User: The target is a bacterial ABM domain-containing protein, possibly just one domain of it, and the binder is an antibody Fv.

Target sequence: MIRIVKMTFKEDKVDEFLKIFNQNKNQIRNFEGVEALELLNDKDNSNIFFTYSTWKSEEHLNNYRNSALFNTVWNSTKVLFSGKAEAWSVEKVTREKGQGTRARDKGQVAKRNTSTGSV

Starting heavy and light chains: VH: EVQLVESGGGLVQPGGSLRLSCAASGFTFKYDWSNWVRQAPGKGLEWVGQIIEKTSGYTTHYAESVKGRFTISRDDSKNSLYLQMNSLKTEDTAVYYCAREVVINGLSIYWGQGTTVTVSS VL: DIVMTQTPLSLSVTPGQPASISCKSSQSLKDDFDNIQLNWVLQKPGQSPQRLIYEASNRDSGVPDRFSGSGSGTDFTLKISRVEAEDVGVYYCMQSVSGWTFGQGTKLEIK

Here is the predicted structure of the unmutated complex.
């Protein structure tokens, strides 16, 4: 399964975020169930980033979200935001000859409120 | 200080149209999720809908009671939020509040003072 | 659609005494970041609404510590340890996972 997270940063905090991500990316990438991890930057908004990660299962993702690693990285990162974070859990669309189109698992996630937790 | 001021309320006949505005000052709203909330006389709060910020595509969502009749928009260059109300019904009579969610030092919600809409023959 | 149910709908409290308001959601209020998107909102007489509690238990800035929120899953509680005259108004629970949904409101009055 694929997990996409959009983050909007204060413009003067982008470099601080990149330091936090680079310090932690190997630990995140090696967390049980992570198959891929990429950081993407919006072409038109230099303060907007996406993480694109691939997970063996939703259970593995949930184990990460409950981990000390996630809590440390997330709490350090979210104080740098200037907008609400958004996330999507999606599956790759596959079509097989004679089987029709598979429906997406939960579909597109509805809008979400972002908690800053640490305020 | 951050202020939100609603305007455009008034008396309108059923089937009519009205456009509400919410002008912000003291903060430039760009990445916020903006909401309209209404309160009928003597009743509780009811969410009307919201509009998401530009980089999420200005996506809108509505309560079922107003879907297809109401349209939320925003103009970030004017720091303003709008509610277009068409095909108005007597049950749309309420005080209308704008409420804007921002991330400053944690999630904050700013509310306007409200503007009154009366739908009556 | 998420349904929010409050009890009681009305409270009459002697000053200095505690008050408790319950809220039940029809489904989990966890967001994509595993935070509970349950809010408590107060509307004082003649005023605009204001949020008191976010994420079930966190007080907003300037909210007195006599207000506390608790709960998990689908059952949530707002407690006022000692009610003061300024606490009168209508209290709403509000989910913020998918749009907003308010409970019916609980009117708090001084006895």
């Amino acid at each position: 399964m694929i997990r996409i997270v959009k983050m909007t940063f204060k413009e003067d905090k982008v470099d601080e975020f990149l330091k936090i991500f680079n310090q932690n990316k190997n630990q995140i990438r090696n967390f049980e169930g992570v198959e891929a991890l990429e950081l993407l930057n919006d072409k038109d908004n230099s303060n907007i980033f996406f993480t694109y990660s691939t997970w063996k299962s939703e259970e593995h993702l949930n184990n990460y979200r409950n981990s000390a690693l996630f809590n440390t990285v997330w709490n350090s990162t979210k104080v740098l935001f200037s907008g609400k974070a958004e996330a999507w859990s999606v599956e790759k669309v596959t079509r097989e000859k004679g089987q029709g189109t598979r429906a997406r698992d939960k579909g597109q996630v509805a809008k979400r409120n972002t908690s800053t937790g640490s305020v | 200080e951050v202020q939100l001021v609603e305007s455009g309320g008034g008396l309108v006949q059923p089937g009519g149209s009205l456009r509400l505005s919410c002008a912000a000052s003291g903060f430039t709203f760009k990445y916020d999720w903006s909401n309209w909330v209404r309160q009928a006389p003597g009743k509780g709060l009811e969410w009307v809908g919201q509009i998401i910020e530009k980089t999420s595509g200005y996506t809108t969502h509505y309560a079922e009671s107003v879907k297809g009749r109401f349209t939320i928009s925003r103009d970030d260059s004017k720091n303003s939020l709008y509610l277009q109300m068409n095909s108005l019904k007597t049950e749309d009579t309420a005080v209308y509040y704008c409420a804007r969610e921002v991330v400053i030092n944690g999630l904050s919600i700013y509310w306007g003072q409200g503007t009154t809409v009366t739908v009556s023959s | 659609d998420i349904v929010m149910t409050q009890t009681p709908l009305s409270l009459s409290v002697t000053p200095g005494q505690p008050a408790s308001i319950s809220c039940k959601s029809s489904q989990s209020l966890k967001d994509d970041f595993d935070n509970i998107q349950l809010n408590w909102v107060l509307q004082k007489p003649g005023q605009s609404p204001q949020r008191l509690i976010y994420e079930a238990s966190n007080r907003d800035s300037g909210v007195p510590d006599r207000f506390s929120g608790s709960g998990s899953g689908t059952d949530f509680t707002l407690k006022i340890s000692r009610v003061e005259a300024e606490d009168v108004g209508v209290y709403y629970c509000m989910q913020s996972v998918s749009g907003w949904t308010f409970g019916q409101g609980t009117k708090l009055e001084i006895k």

Where does the antibody sit?

Reply: It covers strand residues of the target, including R3, V5, K6, E86 and A87, the loop from F81 to A85, and helical R65 and W74. The heavy chain meets K6, K84 and E86, while light CDR-L1 reaches R3, R65 and a hydrophobic patch around V5 and W74. Numbering is sequential along each chain. Every structure and binding outcome here is computed rather than measured.

User: What does light N35→D do?

Reply: Computed binding goes up. The asparagine in CDR-L1 has no stable partner, whereas aspartate hydrogen-bonds to target W74 and forms a salt bridge with K78. The antibody shifts, and light E55 also pairs with K78, so negative charge seems to suit this area. This mutant becomes the running best.

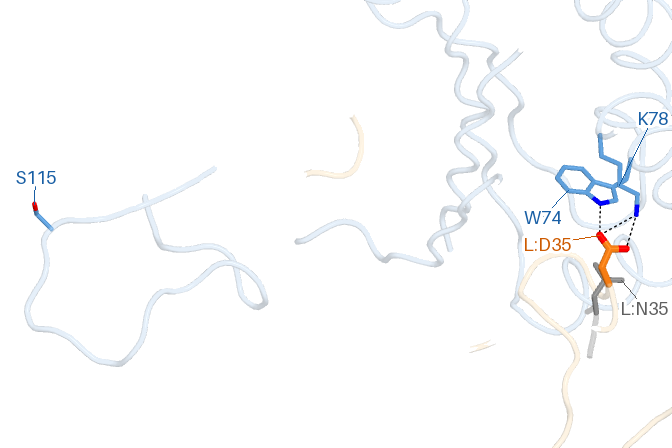
Light N35→D beside target W74, K78 and S115, with the old side chain gray, the new one orange and target residues blue. These views use one predicted model apiece and draw its polar contacts as dashes; the text goes by what most predictions agree on, which may be fewer bonds.

User: How does heavy V103→Y fare?

Reply: It brings a predicted gain and is carried forward. Both side chains lie against target F81, S82, G83 and K84 from CDR-H3. The larger ring may cover that loop better, though the binding position also moves and heavy E101 loses its packing against K84, so the cause is uncertain.

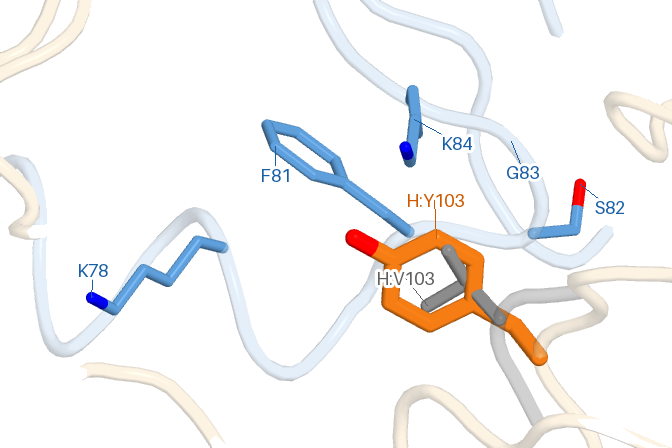
Heavy V103→Y with target K78 and F81 through K84.

User: And light D34→N?

Reply: This mutant outperforms the running best in silico and replaces it. The CDR-L1 aspartate forms a salt bridge with target R65. Asparagine instead rests against R65 and hydrogen-bonds to its side chain, its backbone and N66. An amide can both donate and accept hydrogen bonds, which may fit this helix better than a charge does.

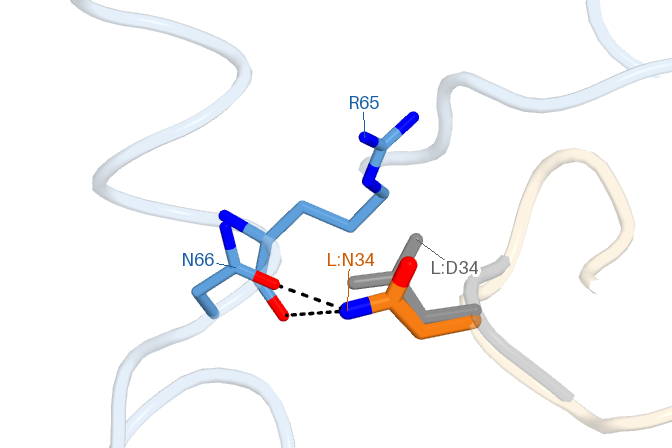
Light D34→N with target R65 and N66.

User: What about heavy E53→L?

Reply: Computed binding goes down, so glutamate stays. In CDR-H2 it pairs with target K6, despite lying near the like-charged E86. Leucine only grazes T8 and E86. New contacts elsewhere with target N113 and S115 apparently fail to repay the lost salt bridge.

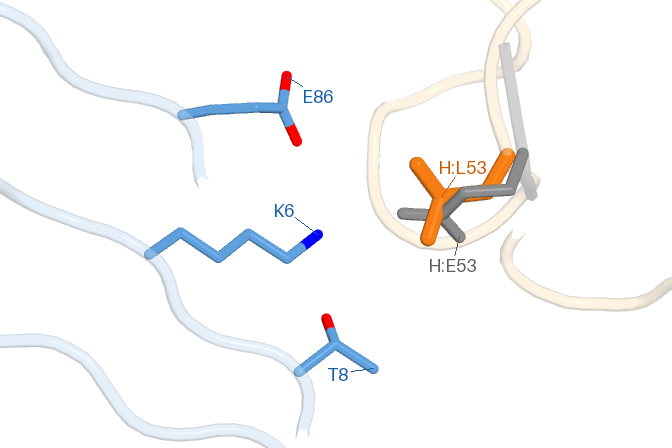
Heavy E53→L with target K6, T8 and E86.

User: What happens with heavy Y103→R?

Reply: The mutation is predicted to be harmful and is dropped. Arginine keeps tyrosine's contacts with target F81 and S82 but loses G83 and K84, and heavy L107 also comes away from K84. A flexible, positive side chain is probably a poorer cover for a loop that already carries a lysine.

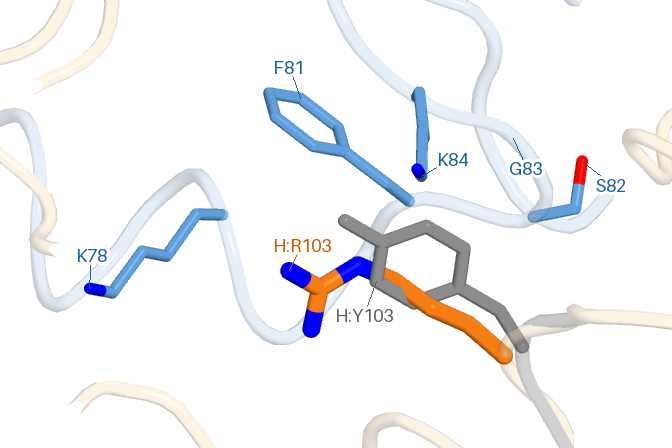
Heavy Y103→R with target K78 and F81 through K84.

User: How about light F33→V?

Reply: That gives a large predicted loss, and phenylalanine remains. Its ring extends from CDR-L1 to target V5, W74, A85, E86, A87 and G117. Valine retains W74 and G117 and picks up F70 and T116, but leaves the strands. Neighboring light D32 also trades A87 for new contacts with R3 and R65. Valine seems too short to fill the patch.

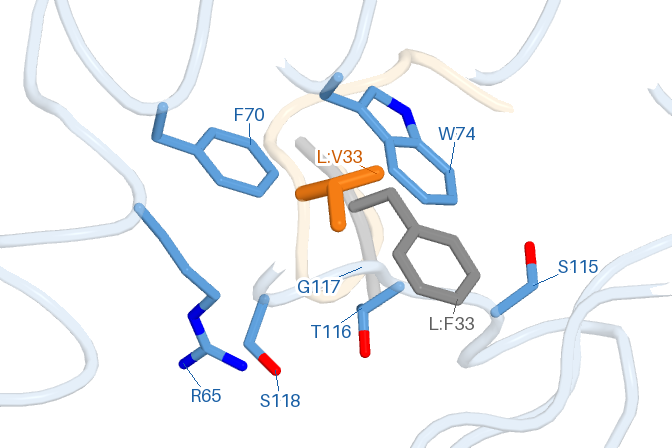
Light F33→V with target R65, F70, W74, T116 and G117.

User: What does heavy Y103→H give?

Reply: It underperforms in silico, leaving tyrosine in place. Histidine still lies along target F81, S82 and G83 but misses K84. Since valine reaches K84 and also trails tyrosine, that contact alone cannot explain the preference; a broad aromatic surface may matter too.

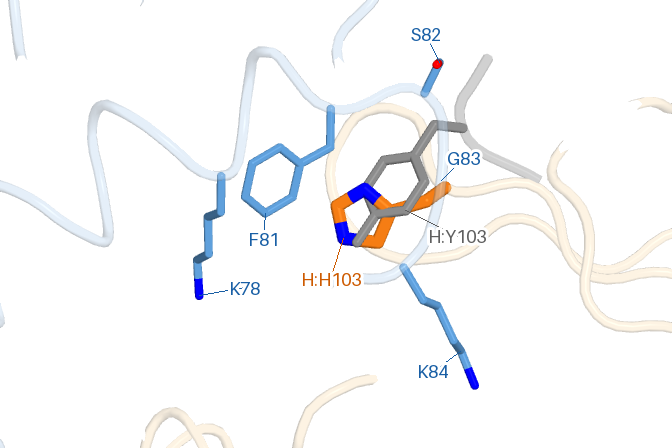
Heavy Y103→H with target K78 and F81 through K84.

User: And heavy I52→K together with light W100→Y?

Reply: The pair is predicted to be helpful, and both mutations enter the running best. In CDR-H2, isoleucine merely brushes target R112, while lysine makes a salt bridge with E86. Light position 100, in CDR-L3, has no lasting target contact with either ring. The new charge pair is a plausible explanation, but neither mutation is tested alone, so neither can take the credit.

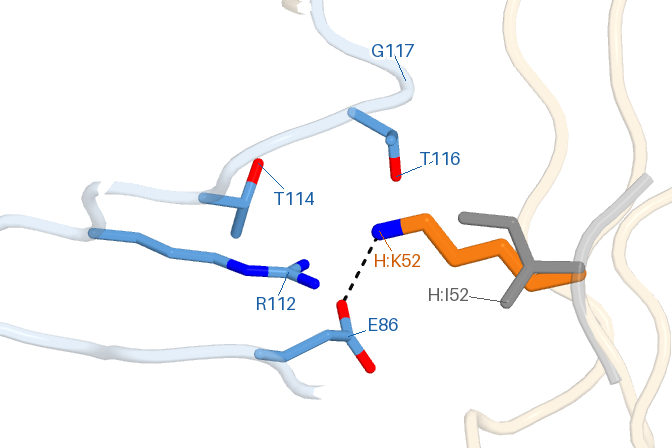
Heavy I52→K with target E86, R112 and T114.

User: What about heavy Y31→K together with heavy Q50→L?

Reply: The result is a predicted loss, and neither is kept. The CDR-H1 tyrosine rests on target T8 and S82 and hydrogen-bonds to N47. Lysine touches and hydrogen-bonds to S82 only, and the antibody shifts. Heavy position 50, in CDR-H2, has no consistent target contact before or after. Losing the ring may be costly, but an indirect effect of the leucine cannot be excluded.

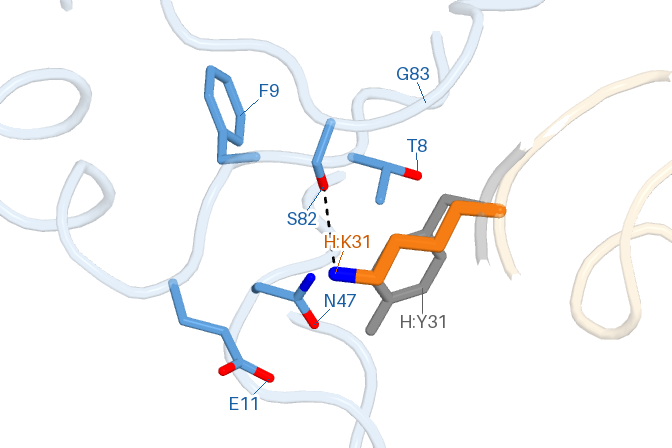
Heavy Y31→K with target T8, N47 and S82.

User: How does heavy E101→L do?

Reply: Computed binding goes down sharply, so glutamate is retained. Its salt bridge from CDR-H3 to target K84 disappears, and leucine finds no stable partner. Heavy Y103 also loses F81, S82 and G83, while heavy I104 moves onto F81 and G83. The charge pair may therefore help position the whole CDR.

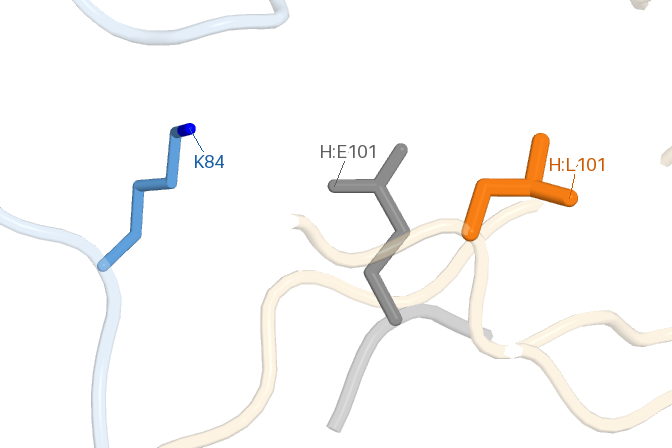
Heavy E101→L with target K84.

User: What follows from light D32→S?

Reply: This mutant underperforms the running best in silico and is set aside. The CDR-L1 aspartate forms a salt bridge with target R3, touches A87 and hydrogen-bonds to the S115 backbone. Serine keeps the hydrogen bond from its own backbone to R3 and adds one to R65, but gives up the rest. That suggests the acidic side chain contributes beyond what the backbone supplies.

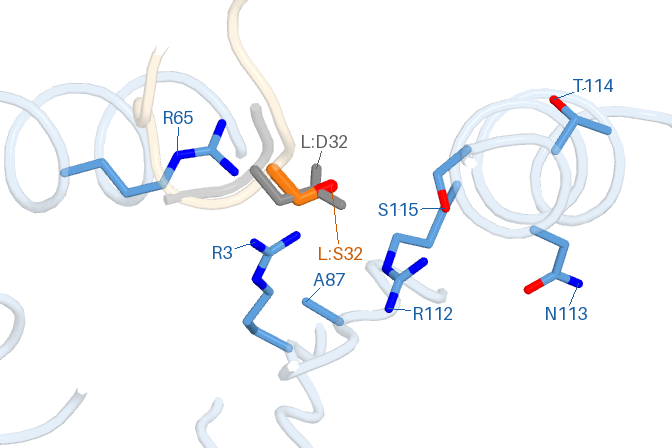
Light D32→S with target R3, R65, A87 and S115.

User: And heavy K52→R?

Reply: It is predicted to be harmless, with computed binding about the same. Arginine forms a salt bridge with target E86 just as lysine does, so either positive group appears to serve. The running best keeps lysine.

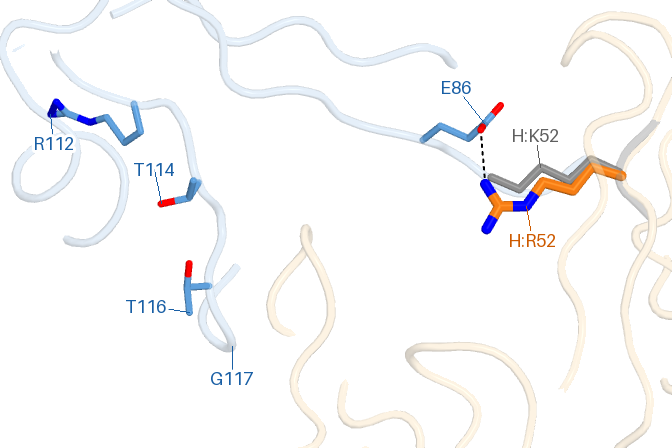
Heavy K52→R with target E86, R112 and T114.

User: What does light S96→L do?

Reply: It causes a large predicted loss and is not adopted. The CDR-L3 serine has no persistent target contact, whereas leucine's backbone hydrogen-bonds to K84. Elsewhere, light D32 loses its salt bridge with target R3, and heavy Y31 leaves S82 and gains contact with E11. The added bulk may disturb nearby loops, though the contacts do not clearly explain so large a drop.

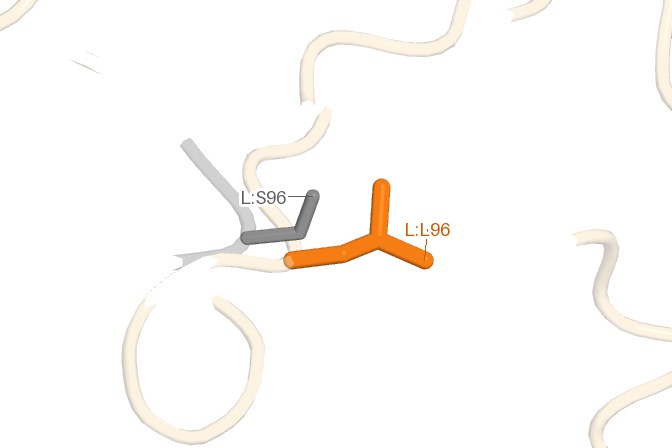
Light S96→L, with no target residue near enough to be drawn.

User: How does light F33→S compare?

Reply: It is predicted to be very harmful, so phenylalanine stays. Serine touches only target W74, giving up V5, A85, E86 and A87. Together with the valine mutant, this suggests that the patch needs a large hydrophobic side chain.

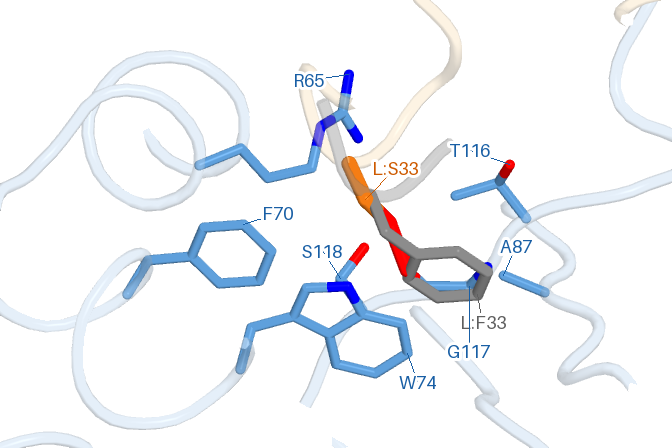
Light F33→S with target F70, W74 and A87.

User: What about heavy W33→P?

Reply: Computed binding goes down steeply, and the running best is unchanged. The CDR-H1 tryptophan lies against target K84 and E86, while proline makes no sustained contact. The salt bridge between heavy K52 and E86 vanishes too. The broad ring may support that pairing, and proline could also distort the loop's backbone.

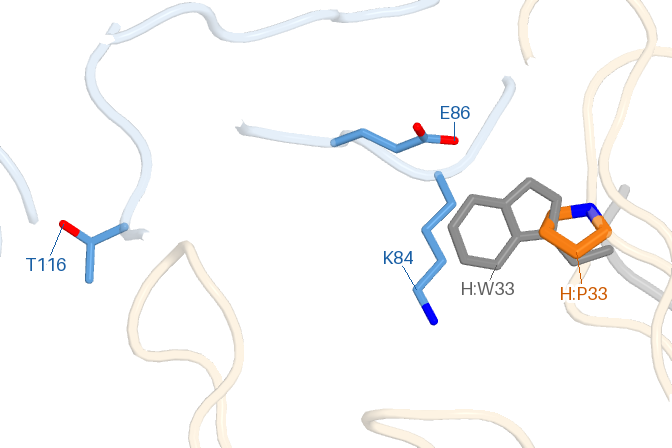
Heavy W33→P with target K84, E86 and T116.

User: Which design ranks highest overall?

Reply: It is the mutant carrying heavy I52→K and V103→Y with light D34→N, N35→D and W100→Y. It far outperforms the starting design in silico, and its interface is predicted with confidence.

Its sequences are: VH: EVQLVESGGGLVQPGGSLRLSCAASGFTFKYDWSNWVRQAPGKGLEWVGQIKEKTSGYTTHYAESVKGRFTISRDDSKNSLYLQMNSLKTEDTAVYYCAREVYINGLSIYWGQGTTVTVSS VL: DIVMTQTPLSLSVTPGQPASISCKSSQSLKDDFNDIQLNWVLQKPGQSPQRLIYEASNRDSGVPDRFSGSGSGTDFTLKISRVEAEDVGVYYCMQSVSGYTFGQGTKLEIK

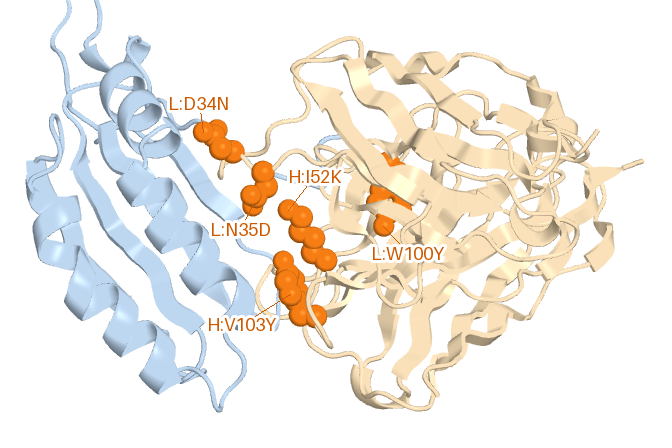
The whole final complex, with the target pale blue, the binder pale orange and side chains that differ from the start as orange spheres.

User: What does this target want from a binder?

Reply: The predictions favor large aromatic side chains surrounded by matched charges. Light F33 fills the patch around target V5, W74 and A87, heavy W33 covers K84 and E86, and heavy Y103 follows the loop from F81 to K84. Heavy Y31 against T8 and S82 may help too, though that evidence comes from a paired mutation.

They also favor acidic residues facing most of the site's positive groups: heavy E101 for target K84, heavy E53 for K6, light D32 for R3, and light D35 and E55 for K78. Near target R65 and N66, however, light position 34 does better with a neutral amide. Opposite target E86, lysine and arginine at heavy position 52 do about equally well.

The changes to avoid most, judging by predicted losses, are shrinking light F33, putting proline in place of heavy W33, and placing leucine at heavy E101 or light S96, even though that serine has no stable target contact of its own.